Biochemist: The target is a bacterial BrnT family toxin, with this sequence: MPAIFDEIEWDQGNRDKCGKHGVSVDEIEYALRGLPLIVEDPSHSTQEQRFRAIGRNEAGRPIFVVFTVRQRGERFLARPLSARYMHSKEVRFYEQDQA

The starting minibinder is: DRFARELKALRDEYLTRLENYQKRIGLDPALGAEVKAELEAKANEAIAVYEEIAAGLGPGQYDELFAAYLDVQFAITDHFYNLSDKTDELLAAQ

Structural biologist: Every structure and binding effect we discuss is a computed prediction, not a measurement.

Biochemist: The first step is Q73M, in binder helix 3, where Gln73 grazes the target's Arg52. Would it count as affinity-maturing?

Structural biologist: Yes, predicted affinity improves, and this becomes the incumbent. Met73 brushes the target's Val66, a greasy neighbor that may suit methionine better than an amide, though the contact is light. Binder Glu6 stops leaning on target His44.

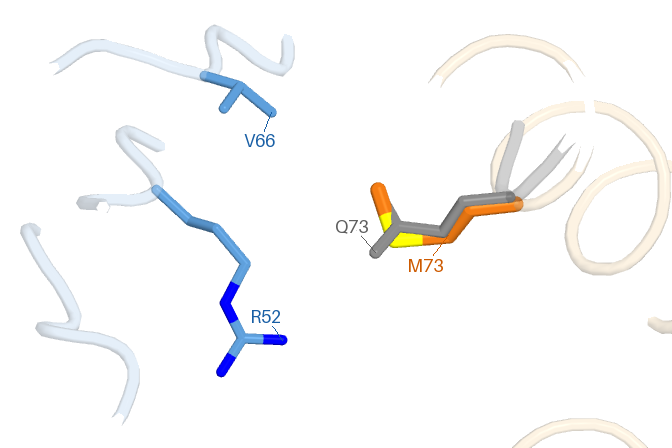
Q73M beside target Arg52 and Val66, with the old side chain gray, the new one orange and target residues blue. Dashes in these pictures mark polar contacts in a single prediction; the text follows the consensus of the predictions, so the two can differ.

Biochemist: In binder helix 1, Arg2 lies against the target's His44 and hydrogen-bonds to it. Should R2E go into affinity maturation?

Structural biologist: It's optional; predicted binding seems unaffected, so the incumbent stays. Glu2 makes the same contacts, suggesting that charge matters little here.

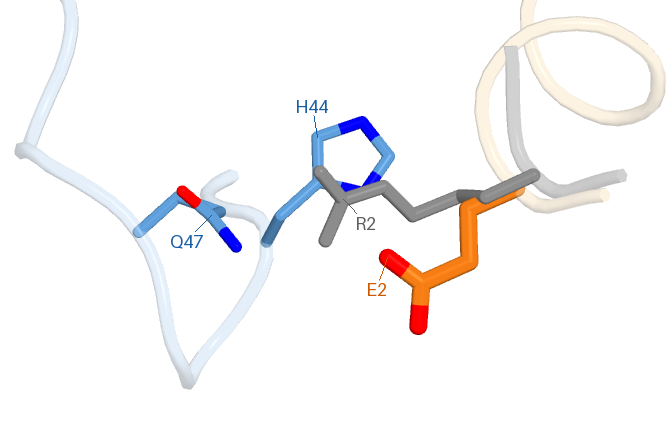
R2E with target His44 and Gln47.

Biochemist: Asp63, in binder helix 3, just reaches the target's Lys17. How would you classify the effect of D63K?

Structural biologist: Predicted binding is sharply decreased, and no reliable bound arrangement emerges. I infer repulsion from placing one lysine near another.

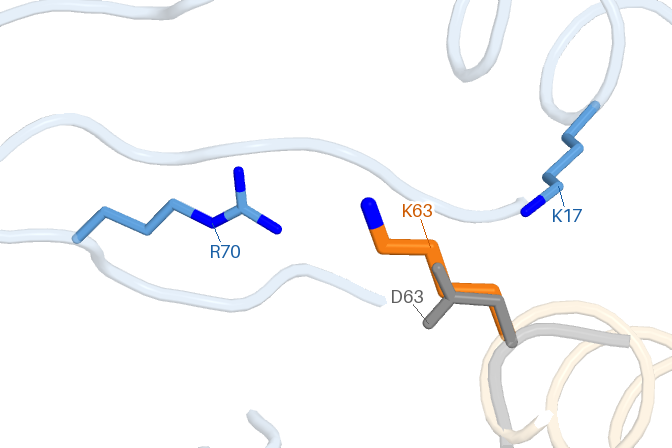
D63K laid onto the earlier design's pose, with target Lys17 and Arg70.

Biochemist: Binder Ala67, a turn along, rests against the target's Lys17. Is A67D an upgrade?

Structural biologist: Yes, a predicted upgrade, and we carry it forward. Asp67 keeps that contact and adds a salt bridge to target Lys20. A carboxylate plausibly complements this positive patch.

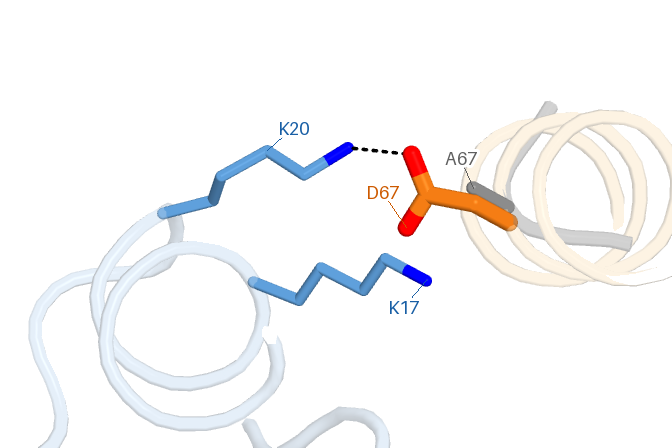
A67D with target Lys17 and Lys20.

Biochemist: Next, R2E comes with F66M. Binder Arg2 now has no consistent partner, while Phe66, in helix 3, sits against the target's Arg50 and Leu81. How does this variant fare?

Structural biologist: It fares better in the prediction, so both changes join the incumbent. Glu2 hydrogen-bonds to target Ser45 and Gln47, Met66 keeps the ring's partners, and binder Tyr62 gains contact and a hydrogen bond with Gln47. Flexible methionine may fit more easily, but although R2E was neutral earlier, neither change is isolated in this background.

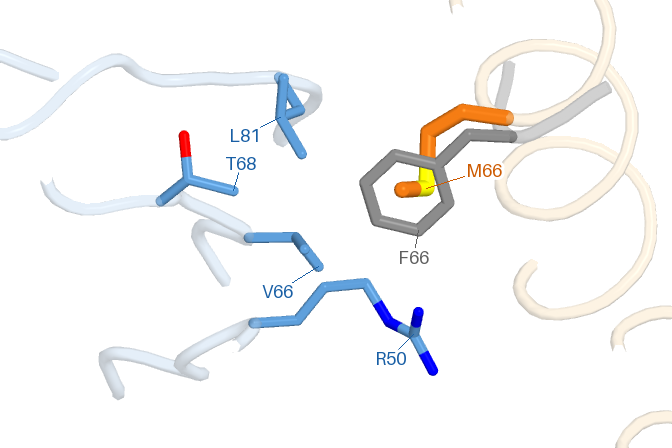
F66M with target Arg50, Val66, Thr68 and Leu81.

Biochemist: Does E2K, at the glutamate bonded to target Ser45 and Gln47, leave binding unchanged?

Structural biologist: Yes, essentially unchanged as modelled, and Glu2 stays. Lys2 only skims target His44 and Ser45, and binder Tyr62 loses its hydrogen bond to Gln47. Those bonds appear dispensable.

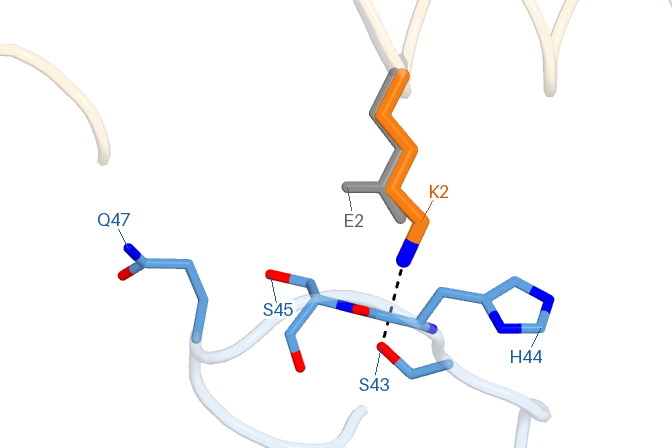
E2K with target Ser43, His44, Ser45 and Gln47.

Biochemist: Tyr21, in binder helix 1, makes glancing contact with the target's Lys89. Would Y21H mature affinity?

Structural biologist: No, predicted affinity stays flat, so we keep tyrosine. His21 touches Lys89 just as lightly, and probably neither ring contributes much.

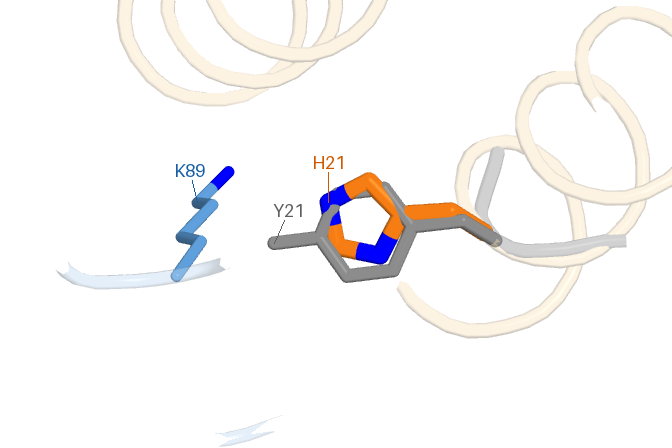
Y21H with target Lys89.

Biochemist: Phe74, in binder helix 3, nestles among the target's His21, Phe64, Val66, Ser82, Ala83 and Arg84. Should F74L go into the maturation round?

Structural biologist: No, it's predicted to undermine binding. Leu74 reaches only His21 and Arg84. Binder Met66 also loses target Leu81, and Tyr62 its hydrogen bond. Leucine is hydrophobic but apparently too small to fill this pocket, which is lined largely by strand residues.

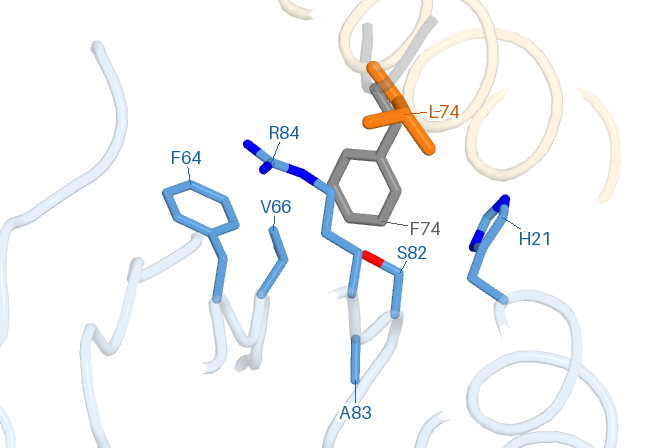
F74L with target His21, Phe64, Val66, Ser82, Ala83 and Arg84.

Biochemist: Further along that helix, binder Tyr81 lies against the target's His87, Lys89 and Glu90. Does Y81F increase binding, decrease it or neither?

Structural biologist: Computed binding decreases. Phe81 keeps the same neighbors, so the contacts don't explain it. The hydroxyl may simply suit these polar surroundings.

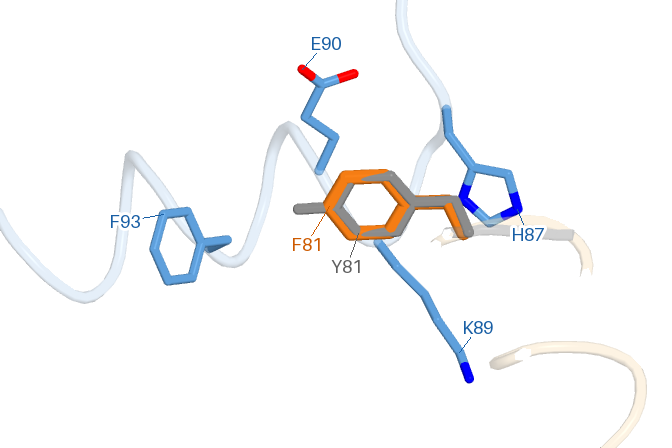
Y81F with target His87, Lys89, Glu90 and Phe93.

Biochemist: Now Y81F, at that same site, is paired with Y62I. Tyr62, in binder helix 3, touches and hydrogen-bonds to target Gln47. Is the pair an upgrade?

Structural biologist: No, a predicted downgrade. Ile62 finds no lasting partner, binder Phe3 picks up contact with Gln47, and Phe81 keeps its neighbors. Y81F alone already does harm, so we can't blame isoleucine.

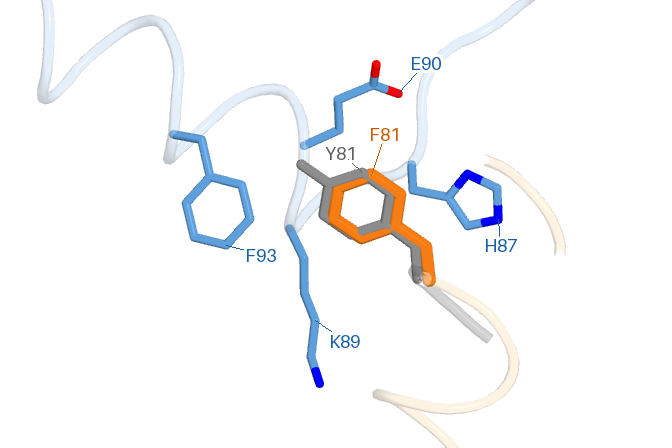
Y81F in the paired variant, with target His87, Lys89, Glu90 and Phe93.

Biochemist: E2L puts a hydrophobic side chain where binder Glu2 bonds to target Ser45 and Gln47. How does it compare with the incumbent?

Structural biologist: About equally, by prediction, so it isn't adopted. Leu2 rests on Ser45, while the hydrogen bonds to the target from positions 2 and 62 disappear. This loop seems not to demand a polar partner.

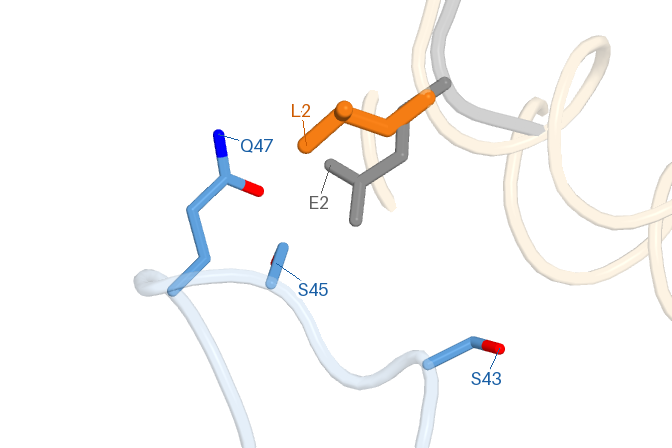
E2L with target Ser43, Ser45 and Gln47.

Biochemist: Take D67Y with F74L. Binder Asp67 touches target Lys17 and pairs with Lys20, and Phe74 occupies the pocket around target Phe64. Is binding unchanged?

Structural biologist: No, predicted binding falls steeply. Tyr67 contacts target Lys17 and Leu81 and hydrogen-bonds to Arg79, but the salt bridge is gone. Leu74 touches only Phe64 and Arg84. Binder Met66 loses target Arg50, Leu70 loses Ser82, and Tyr62's hydrogen bond goes. The drop exceeds that of F74L alone, so losing the acid probably compounds the poorly filled pocket.

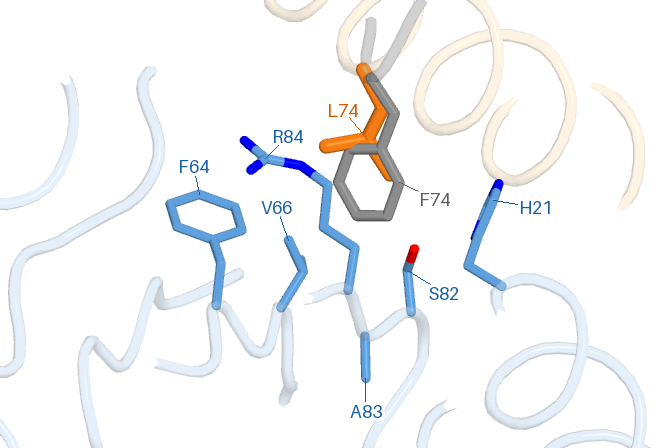
F74L in the variant with D67Y, with target His21, Phe64, Val66, Ser82, Ala83 and Arg84.

Biochemist: Y62T shortens the binder side chain that touches and bonds to target Gln47. Is that affinity-maturing?

Structural biologist: No, modelled affinity holds level, and the incumbent stands. Thr62 has no stable contact, but binder Phe3 meets Gln47 and Glu2 hydrogen-bonds to target Thr46, perhaps compensating.

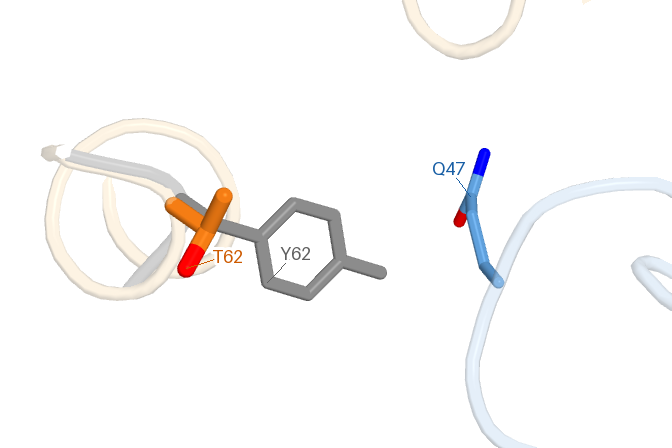
Y62T with target Gln47.

Biochemist: Y62F removes just the hydroxyl from that tyrosine beside target Gln47. Should it go into maturation?

Structural biologist: Optional, with no clear predicted effect, so Tyr62 remains. Phe62 still lies against Gln47 without the hydrogen bond, which suggests that bond is worth little.

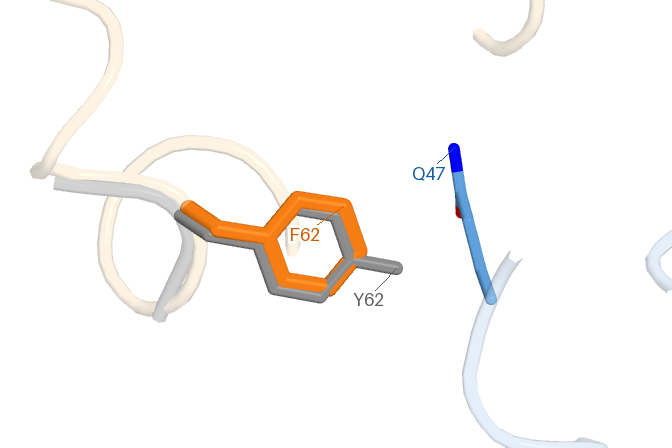
Y62F with target Gln47.

Biochemist: E2S and Y62W together replace the binder residues bonded to target Gln47, with Glu2 also bonded to Ser45. How do you classify the effect?

Structural biologist: Unchanged in the prediction, and neither is kept. Ser2 grazes Gln47 and Trp62 leans against it, without those hydrogen bonds. This region seems tolerant of very different sizes.

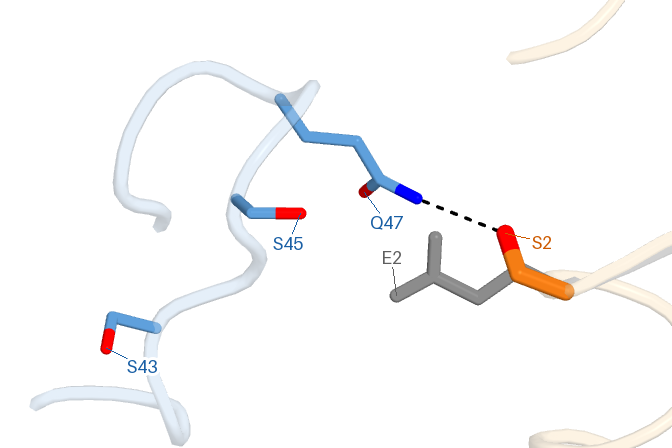
E2S with target Ser43, Ser45 and Gln47.

Biochemist: Is E2I, again replacing the binder's link to target Ser45 and Gln47, an upgrade?

Structural biologist: No, it's predicted to be a sideways move, so we retain Glu2. Ile2 settles against target His44 and Ser45, while binder Tyr62 leaves Gln47 altogether. These loop contacts look interchangeable.

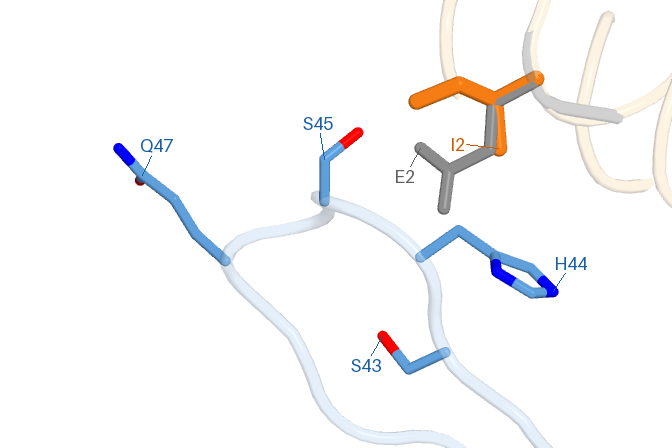
E2I with target Ser43, His44, Ser45 and Gln47.

Biochemist: Binder Met66 sits against the target's Arg50 and Leu81. How does M66Y fare?

Structural biologist: It fares worse, computationally. Tyr66 keeps both partners, but binder Phe74 loses contact with target Ala83. A rigid, bulky ring here may disturb how the helix sits, which would also fit the improvement in the step that replaced Phe66.

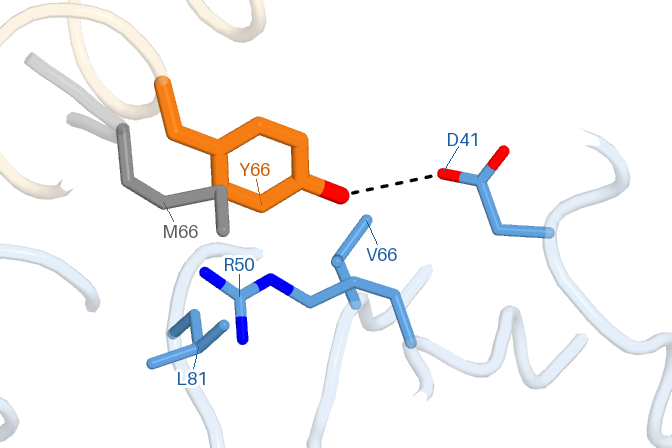
M66Y with target Asp41, Arg50, Val66 and Leu81.

Biochemist: Consider E6W with F74Y. Glu6, in binder helix 1, forms a salt bridge with target Arg50, and Phe74 fills its pocket. Do they leave binding unchanged?

Structural biologist: No, expected binding goes down greatly. Trp6 touches target Ser43 and lacks the salt bridge, while Tyr74 retains only His21 and Arg84. Binder Leu70 loses target Ser82, and the hydrogen bonds from Asp71 to His21 and Tyr62 to Gln47 vanish. The pocket may resist a hydroxyl, or the lost charge pair may matter; we can't separate them.

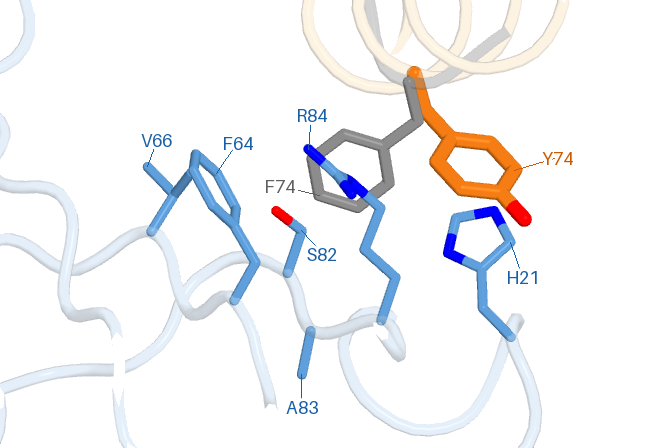
F74Y with target His21, Phe64, Val66, Ser82, Ala83 and Arg84.

Biochemist: Asp85, in binder helix 3, hydrogen-bonds to the target's His87 and forms a salt bridge with Lys89. Would D85N mature affinity?

Structural biologist: No, it severely erodes predicted affinity. Asn85 hydrogen-bonds to Lys89, but the salt bridge and the His87 bond are lost. Binder Glu2 gains contact with target Ser45, and Tyr62 loses its hydrogen bond. Since asparagine is nearly the same size, the negative charge is probably what counts.

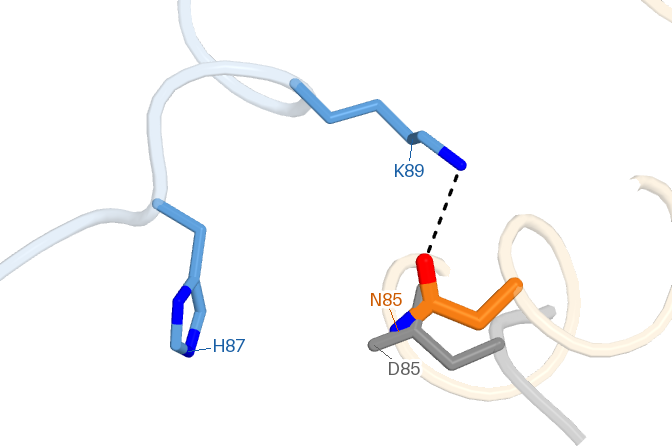
D85N with target His87 and Lys89.

Biochemist: Which design comes out best overall?

Structural biologist: The incumbent carrying R2E, F66M, A67D and Q73M. It has a confidently modelled interface and is predicted to bind far better than the start: DEFARELKALRDEYLTRLENYQKRIGLDPALGAEVKAELEAKANEAIAVYEEIAAGLGPGQYDELMDAYLDVMFAITDHFYNLSDKTDELLAAQ

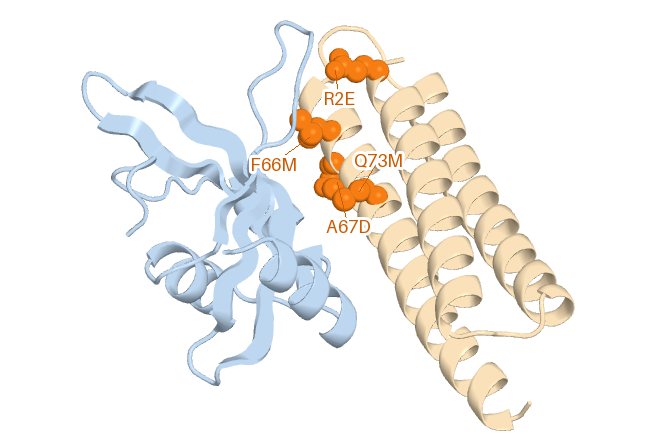
The final complex, with the target pale blue, the binder pale orange and side chains differing from the start as orange spheres.

Biochemist: So what does this target want from a binder?

Structural biologist: The predictions favor an interface carried mainly by helix 3, with a hydrophobic center and acids on either side. Phe74 fills the pocket around target Phe64 and Val66, supported by Leu70, with methionines favored at 73 and probably 66. Toward one end, binder Asp63, Asp67 and Asp71 face the target's Lys17 and Lys20. Toward the other, Asp85 and Asp88 pair with target Lys89, and Tyr81 is preferred to phenylalanine. Helix 1 adds Glu6 against target Arg50 and Arg17 against Phe93, though neither is tested alone.

The predictions argue against lysine at binder position 63, a neutral amide at 85, leucine at 74 and tyrosine at 66. Tyrosine at 67 or 74 and tryptophan at 6 are suspect, though seen only in combinations. Positions 2, 21 and 62 tolerate substitution with little predicted change, so the priority is to keep the pocket filled and the target's lysines matched with acids.